Nanobody substitutions at the surface of alkylmercury lyase

The nanobody examined here covers a patch of an Actinomycetes alkylmercury lyase that runs from an acidic, proline-containing loop, along a leucine-rich helix, to the edge of a strand.

Target sequence: MELRVLAVPDCPNLPLLLHRLRRALPEALAGDVVVDTVRNEAQAARLGMHGSPTLLVDGRDPFAPSGDTPTGLASRTYRGADGHAEGAPSVAQLVDAVRSPRGGRTTAPPP

Starting nanobody: EVQLLESGGGEVQPGGSLRLSCAASGFLFSTSIMSWYRQAPGKQREWVSIINSDGRTLYAESVKGRFTISRDNAKNTLYLQMSSLRAEDTAVYYCAREEVRNGRFDLRNLYPYWGQGTLVTVKP

Co-folded model of the target and the binder:
Amino acid sequence: MELRVLAVPDCPNLPLLLHRLRRALPEALAGDVVVDTVRNEAQAARLGMHGSPTLLVDGRDPFAPSGDTPTGLASRTYRGADGHAEGAPSVAQLVDAVRSPRGGRTTAPPP
Amino acid sequence: EVQLLESGGGEVQPGGSLRLSCAASGFLFSTSIMSWYRQAPGKQREWVSIINSDGRTLYAESVKGRFTISRDNAKNTLYLQMSSLRAEDTAVYYCAREEVRNGRFDLRNLYPYWGQGTLVTVKP
């Protein structure tokens, strides 16, 4: 499993995402996470960043927005089970994203 | 070497206010992402607030509207203004520098540099 996090420079939600991801991952998977800094729109498009921060699990965004939402540098929001919008997924959402039975969201798994 | 020294803790009545300070040295403070964490007796250390180098702030839900993080880059000092304090805010408060950069990470070693902490006690 390859874990990659995309973020703009100085993104305050990046440390939050990484701390939550540490809590969500089995210890065996926590040792090899790559952070790529995305500085412009061309990089965001090439890497698949739909706002900062973005998590990629085996190259796929488990929280990809519906429809044709464009890639970009804007702050990304994630909505938890209680309906609150935050700048990073909850620990529970991250657990589900890395434990997917089919390697992604192509089936309609619960949150 | 990175040094962080928290101060401003003490005993306060419910509804009261305190201002915590964190004196920083040994790194370029003005370009760092800084944060406050707290640890109540018998509990795990939890995130409270974060401020980036541009002054963007985030708060844990439990403190939104009551706590304000700020920084003074000329003084290399991080602040936490706490108001409307409650018994559940009783904890040791820690100043931290977040270590996040481009590259490969072992998240088991993600924890930032920590200060020694300052105790805040909200009495009944």

All structures and effects described here come from computation, not experiment. Residues are numbered sequentially along each chain, without an antibody numbering scheme, and belong to the binder unless marked as the target's. Each round compares one substitution with the baseline, the best design so far.

Round 1. Binding with D54→R is predicted to improve greatly. In CDR2, D54 places a negative charge near the target's D10, whereas arginine only grazes that residue. Relief of charge repulsion is therefore a likelier explanation than a new bond, although some CDR3 contacts also shift. R54 joins the baseline.

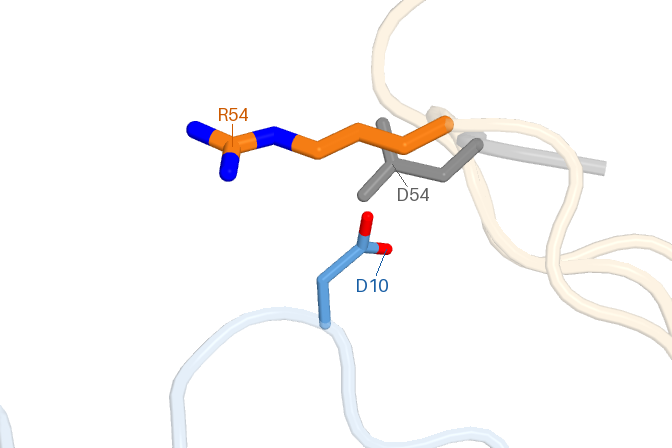
D54→R beside target D10, with the old side chain in gray, the new one in orange and the target in blue. Dashes in these pictures mark polar contacts in a single prediction; only those that persist from model to model count as bonds in the text.

Round 2. As a variant of the baseline, S53→R is predicted to be a much weaker binder. S53 in CDR2 hydrogen-bonds to target D10 through both its backbone and its hydroxyl. Arginine replaces these bonds with a salt bridge, and N52 stops resting against target D10. Charge pairing apparently cannot make up for serine's close fit, so S53 stays.

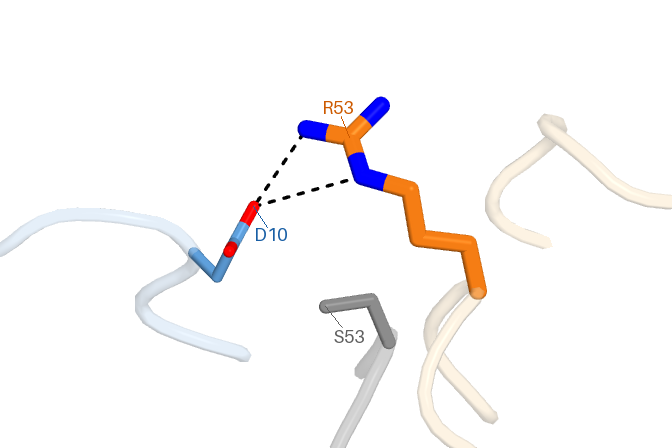
S53→R beside target D10.

Round 3. With G103→L installed, the nanobody is expected to prove a far inferior binder. Either residue at this CDR3 position forms a main-chain hydrogen bond with V35 in the target's strand, but contacts rearrange from F105 through R108. Glycine may permit a loop shape that leucine strains, and it is retained.

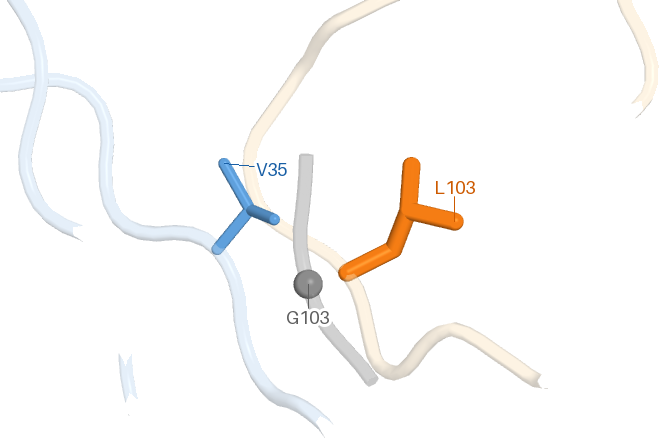
G103→L beside target V35.

Round 4. In the L58→F variant, the modelled hold on the target is much weaker. Both side chains at this CDR2 position lie against P12 and N13 in the target's loop, so the local contacts do not explain the drop. A rigid aromatic ring may fit the space poorly. The baseline keeps leucine.

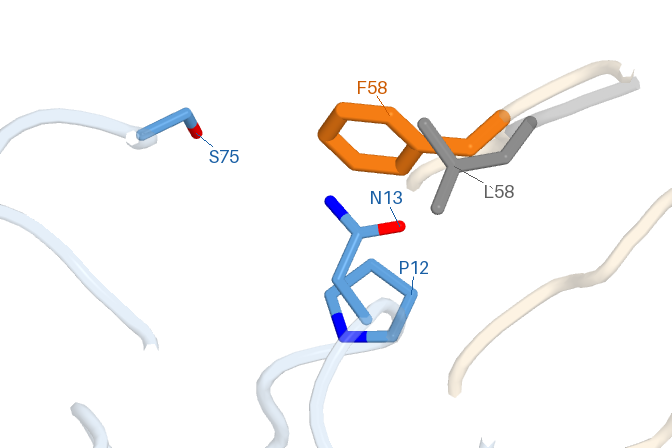
L58→F with target P12, N13 and S75.

Round 5. Predicted binding with S53→N worsens sharply. Asparagine loses both of serine's hydrogen bonds to target D10 and hardly reaches it, while I50 picks up target P15. Polarity alone seems insufficient, since hydrogen bonds also depend on distance and direction. The substitution is dropped.

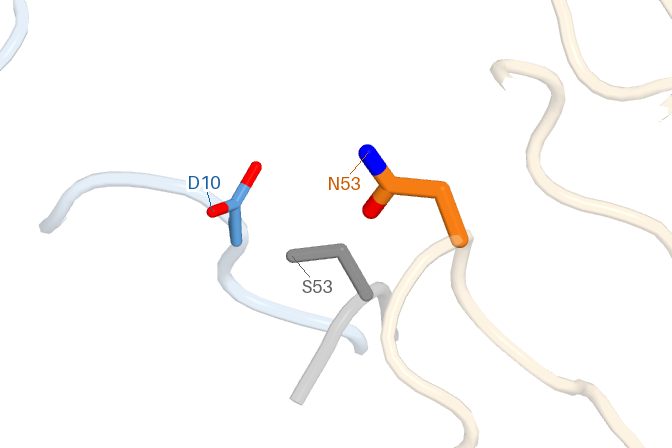
S53→N beside target D10.

Round 6. Relative to the baseline, L58→I is computed to be a stronger binder. Isoleucine preserves the contacts with target P12 and N13 and adds one with L16 on the target's helix. It is the same size as leucine but branches nearer the backbone, a shape that probably suits this junction of loop and helix. I58 is carried forward with R54.

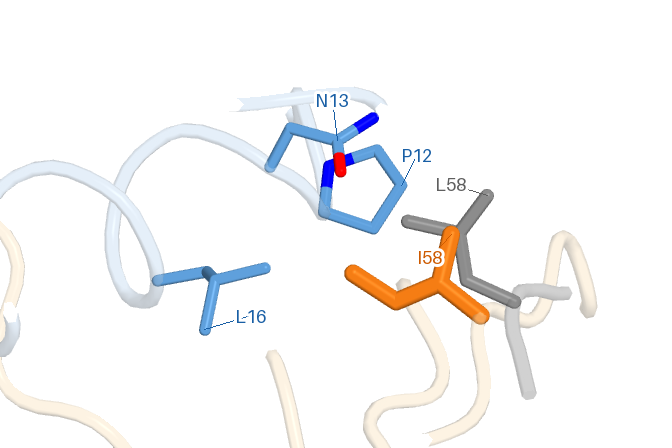
L58→I with target P12, N13 and L16.

Round 7. With S53→N installed on the updated baseline, the design is expected to be an inferior binder. This time asparagine lies against target D10 and makes a side-chain hydrogen bond, but the backbone bond is still missing and N52 loses target P12. Each replacement of S53 has lost that backbone bond, which suggests that it matters. Serine remains.

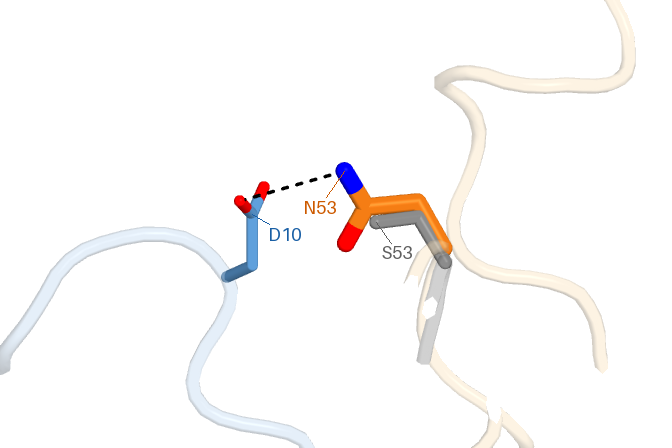
S53→N and its target neighbor D10.

Round 8. In the I58→Y variant, the predicted hold is far weaker. Tyrosine keeps target L16 but leaves target P12 and N13 for target E86 and G87, hydrogen-bonding to the backbone of the latter. Among other shifts, N52 also loses target P12. As with phenylalanine, an aromatic ring seems ill suited here, even with new partners. I58 stays.

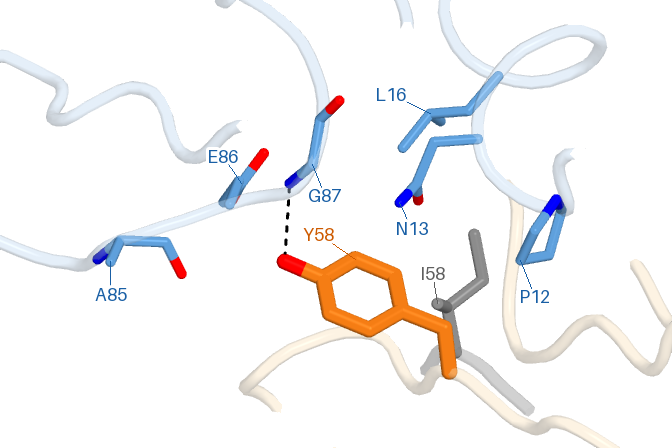
I58→Y with target P12, N13, L16, A85, E86 and G87.

Round 9. Binding with I33→N is computed to worsen greatly. I33 in CDR1 sits against target D10 and P15, while asparagine only brushes target D10 and C11. S53 also loses its backbone bond to target D10, so isoleucine may both cover the nonpolar proline and support the nearby CDR2 bonds. The baseline keeps I33.

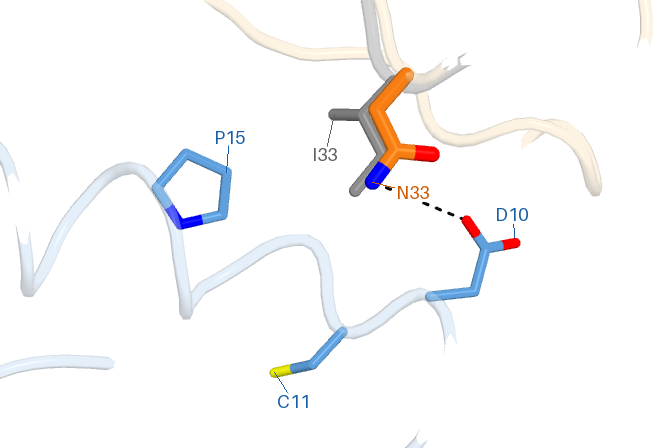
I33→N with target D10, C11 and P15.

Round 10. As a variant of the baseline, R104→A is predicted to be about equally effective. R104 in CDR3 leans on target V34, whereas alanine makes only glancing contact with target V33 and V34. Elsewhere, L110 gains target H19. The long, charged side chain appears dispensable, but without a gain the substitution is not adopted.

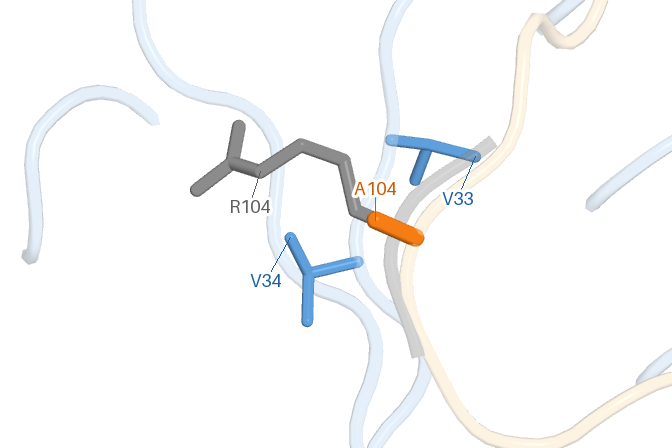
R104→A with target V33 and V34.

Round 11. With E98→Y installed, the nanobody is expected to prove a roughly equivalent binder. E98 in CDR3 touches target P15 and hydrogen-bonds to target H19. Tyrosine instead spreads over target L14, P15 and L18, and neither it nor framework Y37 hydrogen-bonds to the histidine. Added nonpolar contact may be offset by the cost of fitting in a large ring. The baseline is unchanged.

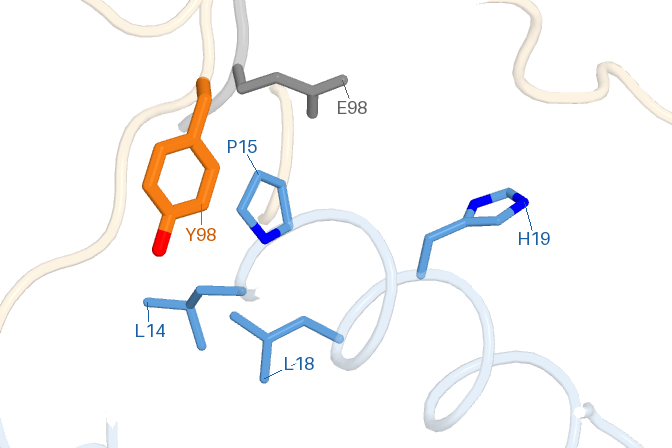
E98→Y with target L14, P15, L18 and H19.

Round 12. In the E98→A variant, the modelled hold is stronger. Alanine gives up the hydrogen bond to target H19 but still touches target P15. Y37 now settles against target H19, and V100 against target L18 and V35. A small, neutral residue plausibly lets these neighbors close in and avoids burying a charge against the helix. A98 joins R54 and I58 in the baseline.

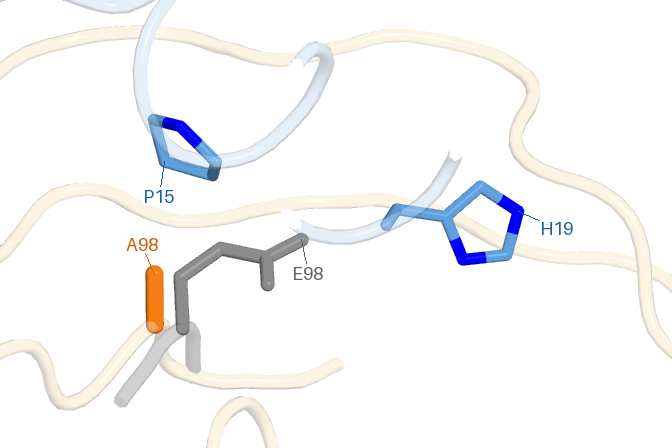
E98→A with target P15 and H19.

Round 13. Binding with L110→Y is predicted to worsen. L110 in CDR3 spans P15, L18 and H19 on the target's helix. Tyrosine keeps only target L18, though its backbone gains a hydrogen bond to target R22, and L107 loses its main-chain bond to target A30. Leucine seems to match this helical face better and is retained.

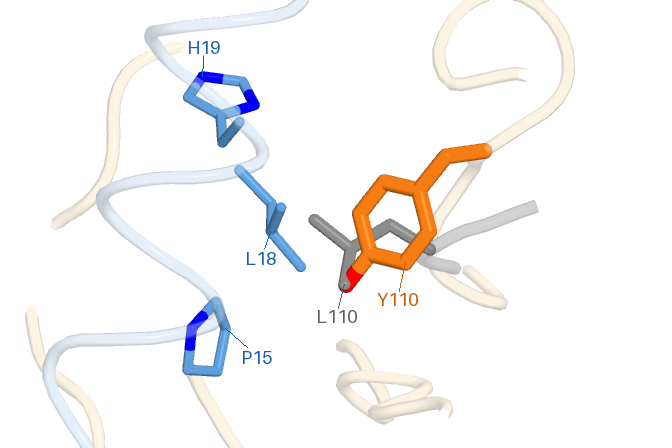
L110→Y with target P15, L18 and H19.

Round 14. Compared with the baseline, I50→T is computed to bind about equally well. I50 in CDR2 contacts target P12 and L16, while the smaller threonine reaches only the proline. I58 also loses target L16, and Y37 its hydrogen bond to target H19. These losses appear tolerable in this setting, a caution against reading too much into any single contact. I50 stays.

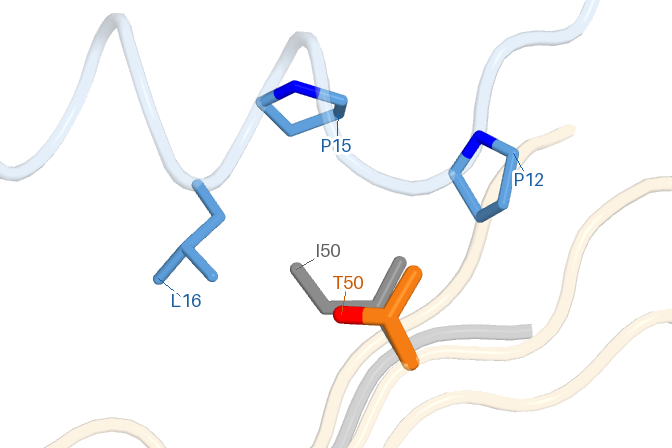
I50→T with target P12, P15 and L16.

Round 15. With Y111→V installed, the design is expected to be an essentially equivalent binder. Y111 in CDR3 only skims target P15, and valine has no lasting contact with the target. Y37 again loses its hydrogen bond without evident cost. Position 111 probably contributes little to the interface, and it remains tyrosine.

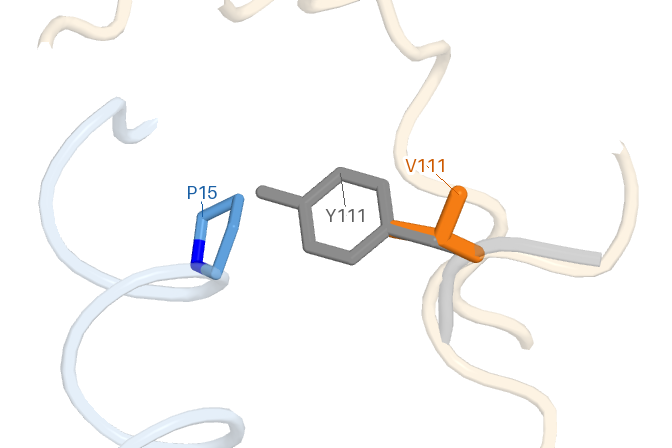
Y111→V with target P15.

Round 16. In the R104→V variant, the predicted hold is about unchanged. In this baseline arginine merely grazes target V33 and V34, and valine does likewise while also brushing target G31. Together with the alanine result, this suggests that the side chain matters little here. The substitution is set aside.

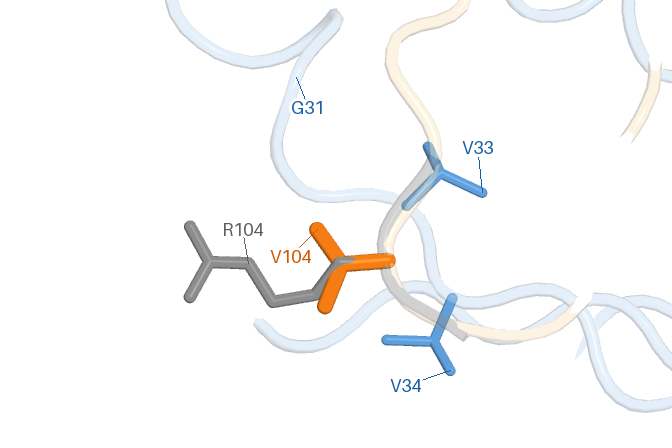
R104→V with target G31, V33 and V34.

Round 17. Predicted binding with R108→L holds roughly steady. R108 in CDR3 lies against target R22 and A30 and forms a salt bridge with target E27, whereas leucine keeps only the contact with target R22. The bridge may add little because water competes well for charged groups. The baseline keeps R108.

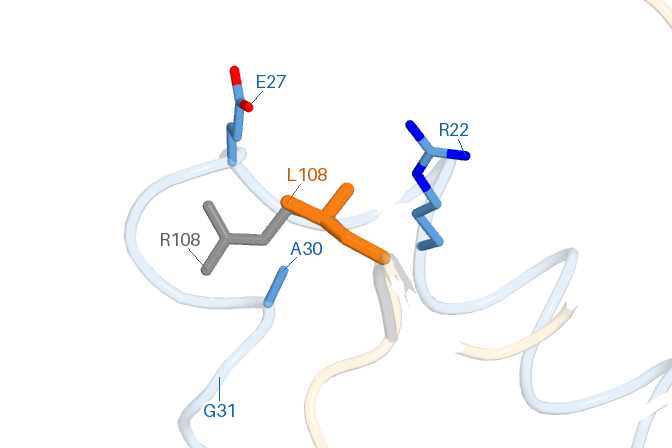
R108→L with target R22, E27, A30 and G31.

The best design in the series carries D54→R/L58→I/E98→A. It is predicted to bind far better than the starting nanobody, and its interface is modelled with confidence.

Final nanobody: EVQLLESGGGEVQPGGSLRLSCAASGFLFSTSIMSWYRQAPGKQREWVSIINSRGRTIYAESVKGRFTISRDNAKNTLYLQMSSLRAEDTAVYYCARAEVRNGRFDLRNLYPYWGQGTLVTVKP

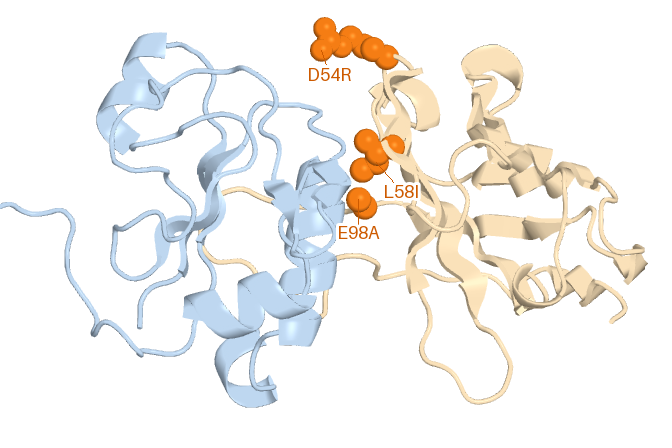
The final complex, with the target in pale blue, the binder in pale orange and the side chains that differ from the start as orange spheres.

At the target's loop, the predictions favor serine at 53, doubly hydrogen-bonded to target D10, with nonpolar I33 alongside. They prefer arginine to a negative charge at 54, but not arginine or asparagine in place of S53. At 58 they favor a branched aliphatic side chain, isoleucine above leucine, and disfavor aromatic rings.

Along the target's helix and strand, the predictions favor a small, neutral residue at 98, glycine at 103 and leucine over tyrosine at 110. V100, F105 and L107 supply further nonpolar contact in the model, though none is varied here, while positions 50, 104, 108 and 111 tolerate the replacements tried. Overall, the predictions favor compact nonpolar side chains and intact backbone hydrogen bonds, and they argue against an acid facing target D10 or extra bulk where the fit is already close.